The target was the globin domain of flavohemoprotein from Saccharomyces cerevisiae.

Target sequence: MLAEKTRSIIKATVPVLEQQGTVITRTFYKNMLTEHTELLNIFNRTNQKVGAQPNALATTVLAAAKNIDDLSVLMDHVKQIGHKHRALQIKPEHYPIVGEYLLKAIKEVLGDAATPEIINAWGEAYQAIADIFITVEK

Starting minibinder sequence: MTEVEFILMLSKFMGGTILLAHALGGISEEEHKRSTRSLIEIVENMISDYKDEMTKDEREIAEELIQVLKNNL

All structures and effects on binding described here came from computational prediction, not from laboratory measurement.

The first candidate introduced Phe6Leu/Glu41Thr/Ile42Trp into the starting binder and, according to the structural model, probably decreased binding. Leu6 kept the phenylalanine's contacts with target His36 and Leu39 but traded Met32 for Glu38. In helix 2, Thr41 still lay against target Thr46, while the bulky Trp42 added target Leu33 and Leu39. Binder Met14 lost target Phe43, perhaps through crowding. The starting design remained the template, the best design so far and the base for further edits.

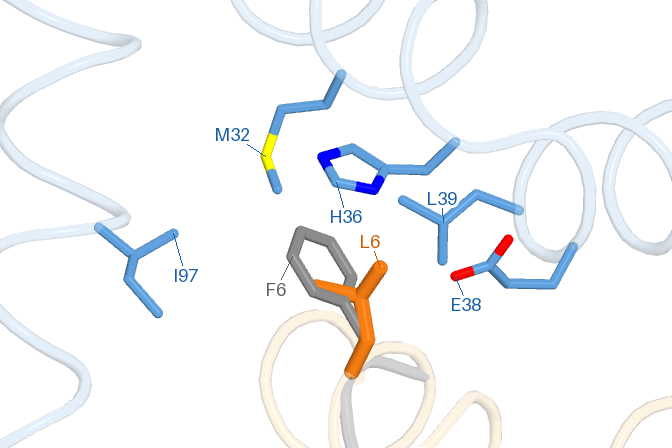
Phe6Leu, with the old side chain in gray, the new one in orange, and target Met32, His36, Glu38, Leu39 and Ile97 in blue. Here and below, any dashes link polar atoms that lie close in one sampled model; the text goes by what most predictions agree on, which may be fewer bonds.

The predicted effect of Lys12Ser on binding, judged against the template, was neutral. In helix 1, the lysine had rested on target Leu88 and hydrogen-bonded to the backbone of Gln89. Serine bonded to the Ala87 backbone instead and touched Leu88 and Ile90, apparently an even exchange. The edit was not kept.

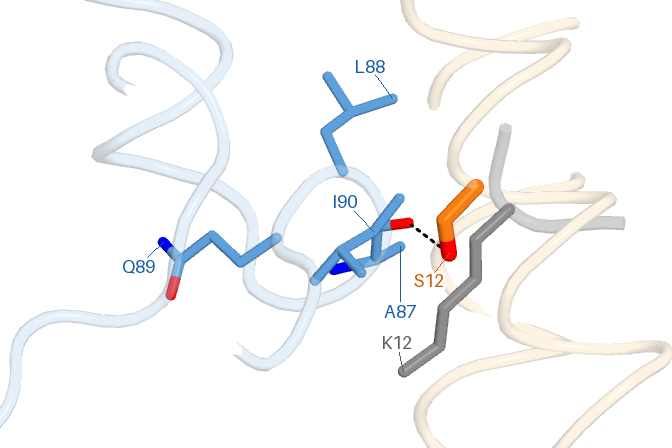
Lys12Ser beside target Ala87, Leu88, Gln89 and Ile90.

The modelled affinity conferred by Gly26Gln/Asp49Glu roughly equalled that of the template. In the binder's loop, Gly26 had only grazed target Thr59, whereas glutamine reached Ala63. In helix 2, Glu49 gave up the aspartate's salt bridge to target Arg45. The gain and loss may have cancelled, and the template stood.

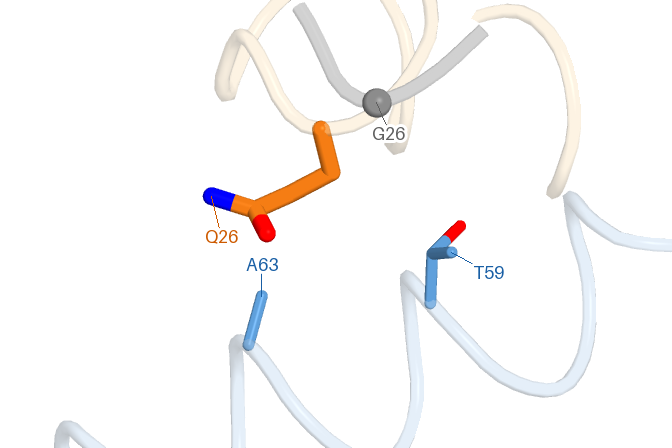
Gly26Gln with target Thr59 and Ala63.

According to the model, Thr17Ser left binding essentially unaffected. The threonine in helix 1 had sat against target Ala56 and Leu57. Serine, lacking the methyl group, replaced that packing with a hydrogen bond to the Leu57 backbone, which may have compensated. The template kept Thr17.

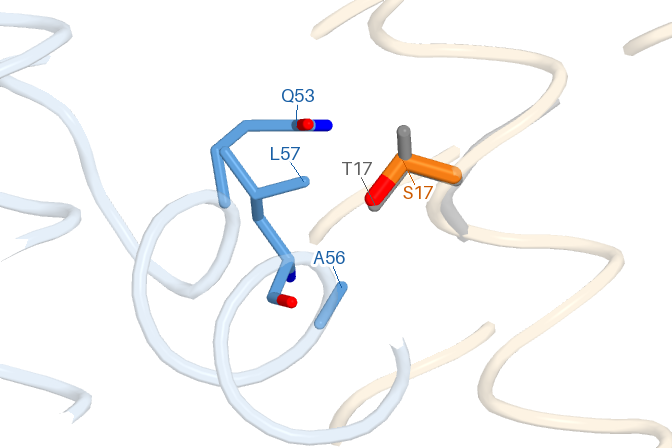
Thr17Ser near target Gln53, Ala56 and Leu57.

Judged against the template, the computed effect of Phe6His/Met14Phe was neutral. His6 exchanged nonpolar contacts with target Met32 and Leu39 for a hydrogen bond to Glu38. Further along helix 1, Phe14 occupied the methionine's place among target Tyr29, Phe43 and Gln53, although its backbone no longer bonded to Gln53. That site seemed to accept either large hydrophobic side chain. Neither edit was retained.

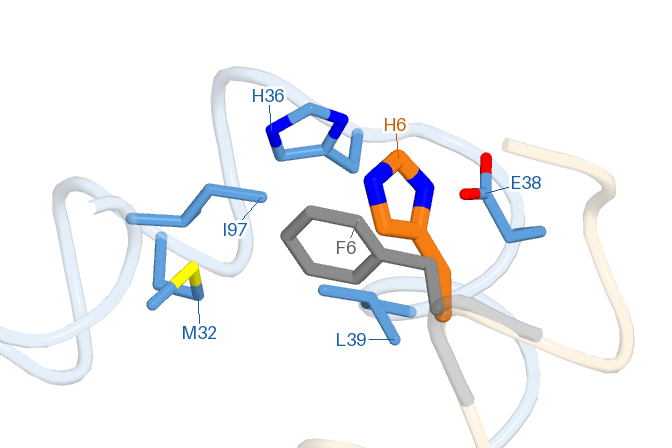
Phe6His among target Met32, His36, Glu38, Leu39 and Ile97.

The predicted affinity conferred by Met9Phe/Ala23Asn/Ser38Asn exceeded that of the template. In helix 1, Met9 had touched target His94 and Ile97, and the phenyl ring extended this to Ile90 and Val98. Asn23 only brushed target His77 and Ile81, and Asn38 met target Gln48 as the serine had. Fuller packing of the hydrophobic patch around Phe9 was a plausible cause, though no candidate isolated it. All three edits entered the template.

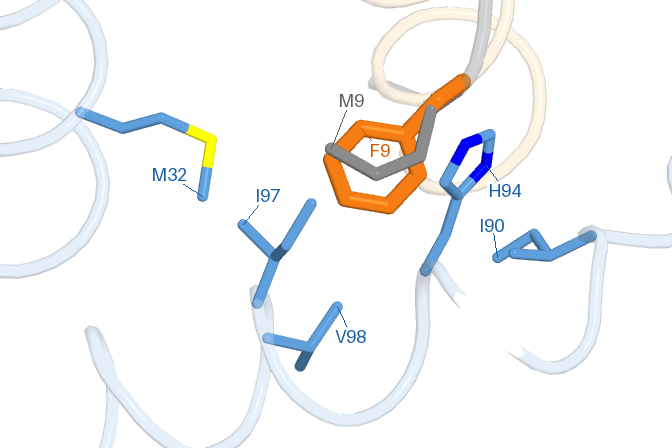
Met9Phe with target Met32, Ile90, His94, Ile97 and Val98.

In the structural model, Ile18Val left binding about where it was. The template's Ile18, in helix 1, made only glancing contact with target Gln53 and Ala56, and the smaller valine settled against Gln53. The extra carbon thus seemed to contribute little. The template was unchanged.

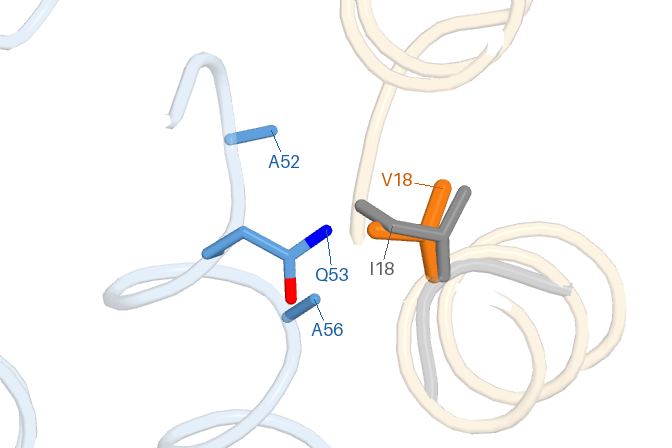
Ile18Val beside target Ala52, Gln53 and Ala56.

The modelled effect of Gly16Thr on binding, relative to the template, was an improvement. Both glycine and threonine merely skimmed target Ile81 and Leu88, so the local contacts did not explain it. Replacing a flexible glycine may have steadied helix 1. Elsewhere, binder Arg34 and Leu65 gained contact with target Gln48 and Leu88, respectively, and binder Asn38 hydrogen-bonded to target Thr46. Thr16 was carried forward.

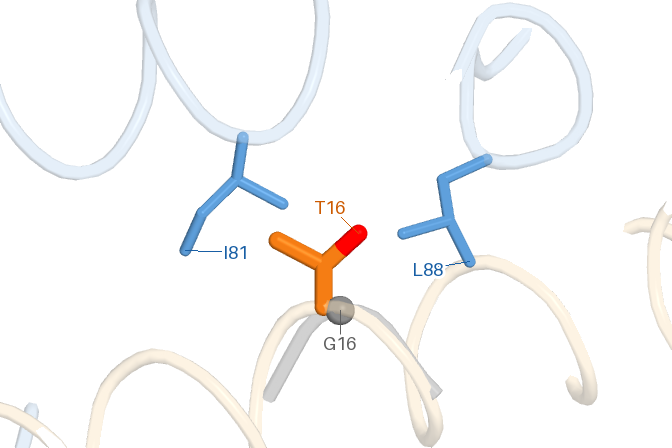
Gly16Thr with target Ile81 and Leu88.

The affinity expected from Ile18Gln/Ile27Met/Glu31Phe trailed that of the template. Gln18 formed a hydrogen bond to target Gln53 in place of the isoleucine's packing against Gln53 and Ala56. In the binder's loop, Ile27 had covered target Asn55 and Ala56, but methionine scarcely reached that surface. Phe31, in helix 2, kept target Ala52 and added Asn55. Loss of nonpolar cover over Ala56 may have outweighed the additions, and the edits were dropped.

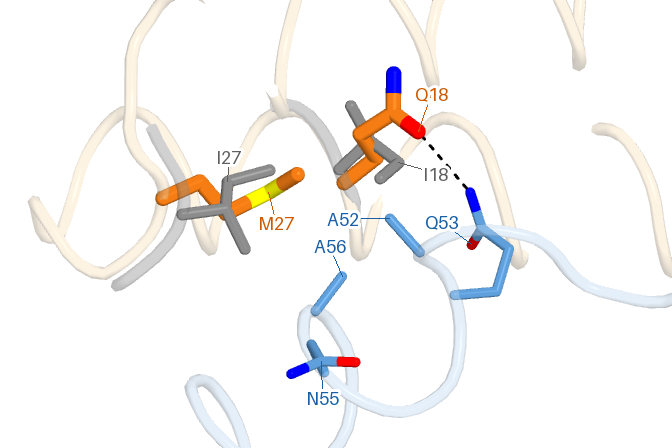
Ile18Gln and Ile27Met near target Ala52, Gln53, Asn55 and Ala56.

According to the model, Lys12Ser/Ala21Met/Ile42Trp greatly decreased binding. The binder shifted on the target. In helix 1, the small Ala21 had fitted against target Ala56 and Thr59, whereas methionine lay by Ala63, Ala64 and Asn67. Trp42 left target Ile42, kept Phe43, met Gln48 and Gln53, and hydrogen-bonded to Thr46. Ser12 again bonded to the target's Ala87 backbone. Since Lys12Ser alone had been neutral earlier, bulk at position 21, 42 or both probably displaced the binder. The template stood.

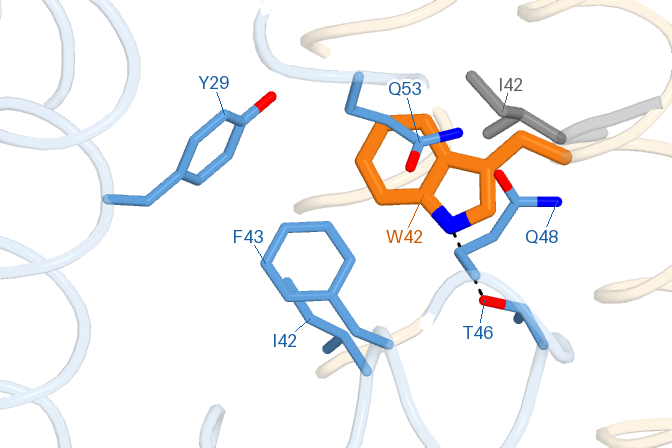
Ile42Trp, with the old binder laid onto the new pose, among target Tyr29, Ile42, Phe43, Thr46, Gln48 and Gln53.

The predicted effect of Phe6Trp/Ser35Asp, set against the template, was neutral. Trp6 touched the same target residues as phenylalanine (Met32, His36, Leu39 and Ile97), so the larger ring found no new partner. In helix 2, Asp35 lost the serine's hydrogen bond to the backbone of target Ala52 and leaned on Pro54 instead. Neither edit was adopted.

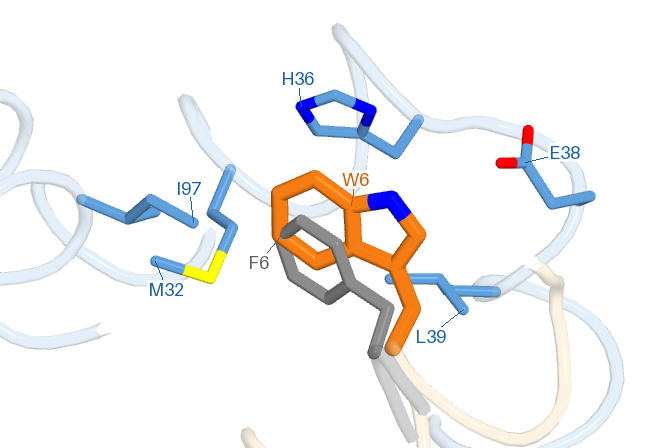
Phe6Trp with target Met32, His36, Glu38, Leu39 and Ile97.

The computed affinity conferred by Glu3Lys/Ile42Ser surpassed that of the template. Early in helix 1, Glu3 had placed a negative charge close to target Glu38, and lysine kept the contact without the repulsion. Binder Ile42 had pressed against target Ile42 and Phe43, while serine kept Phe43 and hydrogen-bonded to Thr46. Binder Ile7 also gained target Phe43, and binder Tyr50 reached target Ile42. Charge relief, the smaller polar residue or both could have been responsible. This candidate became the template.

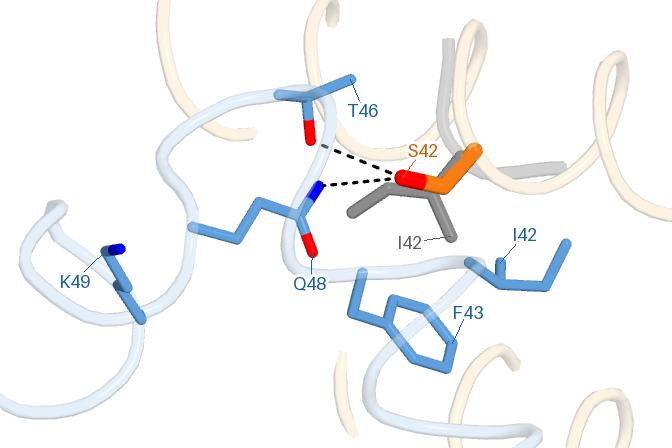
Binder edit Ile42Ser beside target Ile42, Phe43, Thr46, Gln48 and Lys49.

The structural model indicated that Phe6Tyr/Thr17Glu/Asn45Lys slightly decreased binding. Tyr6 kept target His36 and Leu39, added Glu35 and hydrogen-bonded to the Met32 backbone. Glu17 lost target Ala56 and bonded to Thr60, bringing a charge next to the nonpolar Leu57. Lys45 left target Arg45, the asparagine's partner, for Asn41 and Ile42. Partial burial of the glutamate or repulsion between lysine and arginine may have offset the new bonds. The edits were set aside.

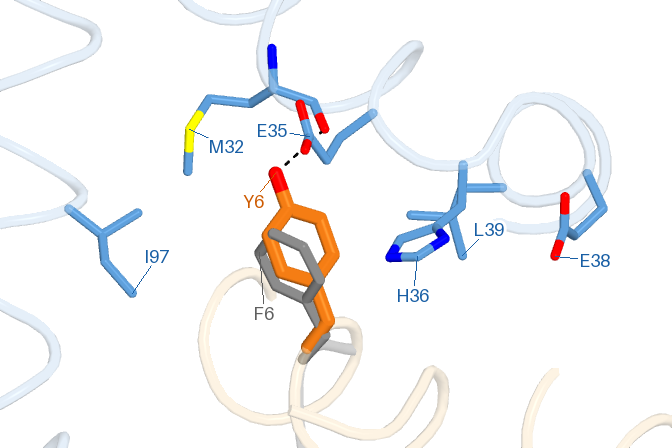
Phe6Tyr among target Met32, Glu35, His36, Glu38, Leu39 and Ile97.

Compared with the template, the modelled effect of Thr17Ser/Asn45Asp was neutral. Ser17 again swapped packing against target Ala56 and Leu57 for a bond to the Leu57 backbone. Despite its complementary charge, Asp45 lost the asparagine's contact with target Arg45 and only grazed target Ile42. Binder Asp49 also lost its salt bridge to Arg45, suggesting that this pairing mattered little. The template was retained.

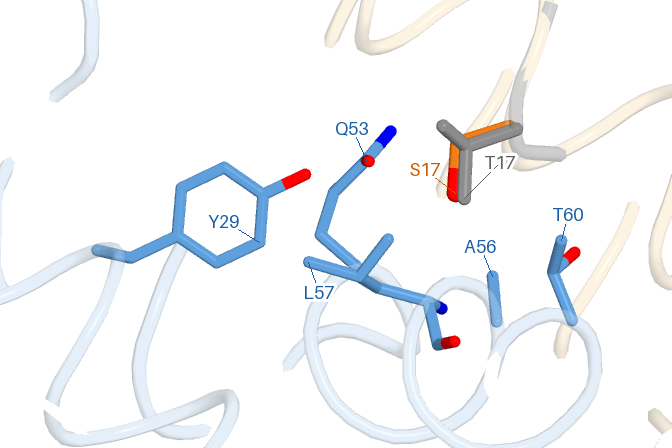
Thr17Ser with target Tyr29, Gln53, Ala56, Leu57 and Thr60.

The best design overall carried Glu3Lys/Met9Phe/Gly16Thr/Ala23Asn/Ser38Asn/Ile42Ser. It was predicted to bind far better than the starting design, with a confidently modelled interface.

Its sequence was: MTKVEFILFLSKFMGTTILLAHNLGGISEEEHKRSTRNLIESVENMISDYKDEMTKDEREIAEELIQVLKNNL

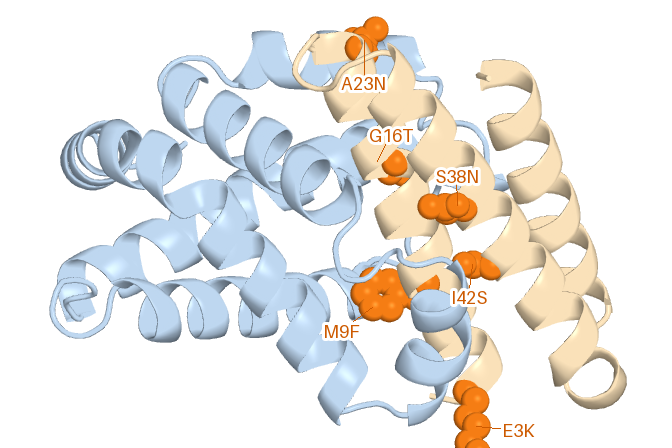
The whole final complex, with the target in pale blue, the binder in pale orange and the side chains that differ from the start as orange spheres.

The predictions favored a binder whose first helix presented a long hydrophobic face. Phe9 and Phe13 met the target around Ile90 and Val98, binder Ile7, Leu10 and Met14 gathered around target Phe43, and binder Leu20 and Leu24 lay by target Thr60 and His77. Threonine was preferred to glycine at position 16, the only gain traced to a single edit. In the final model it hydrogen-bonded to target His83 and the Leu88 backbone, while binder Asn23 bonded to target His77 and Gln80, and acidic residues of helix 3 paired with target Arg86.

With less certainty, because the edits came in groups, the predictions favored phenylalanine at binder position 9, lysine over glutamate at 3, a small polar residue at 42, and retention of Ala21 and Ile27 over target Ala56. Position 6 tolerated several aromatic rings, and positions 12 and 17 accepted serine. The features to avoid, as seen in candidates predicted to bind more weakly, were bulk at 21 or 42, loss of the loop's packing at 27 and, more tentatively, glutamate at 17 or lysine at 45.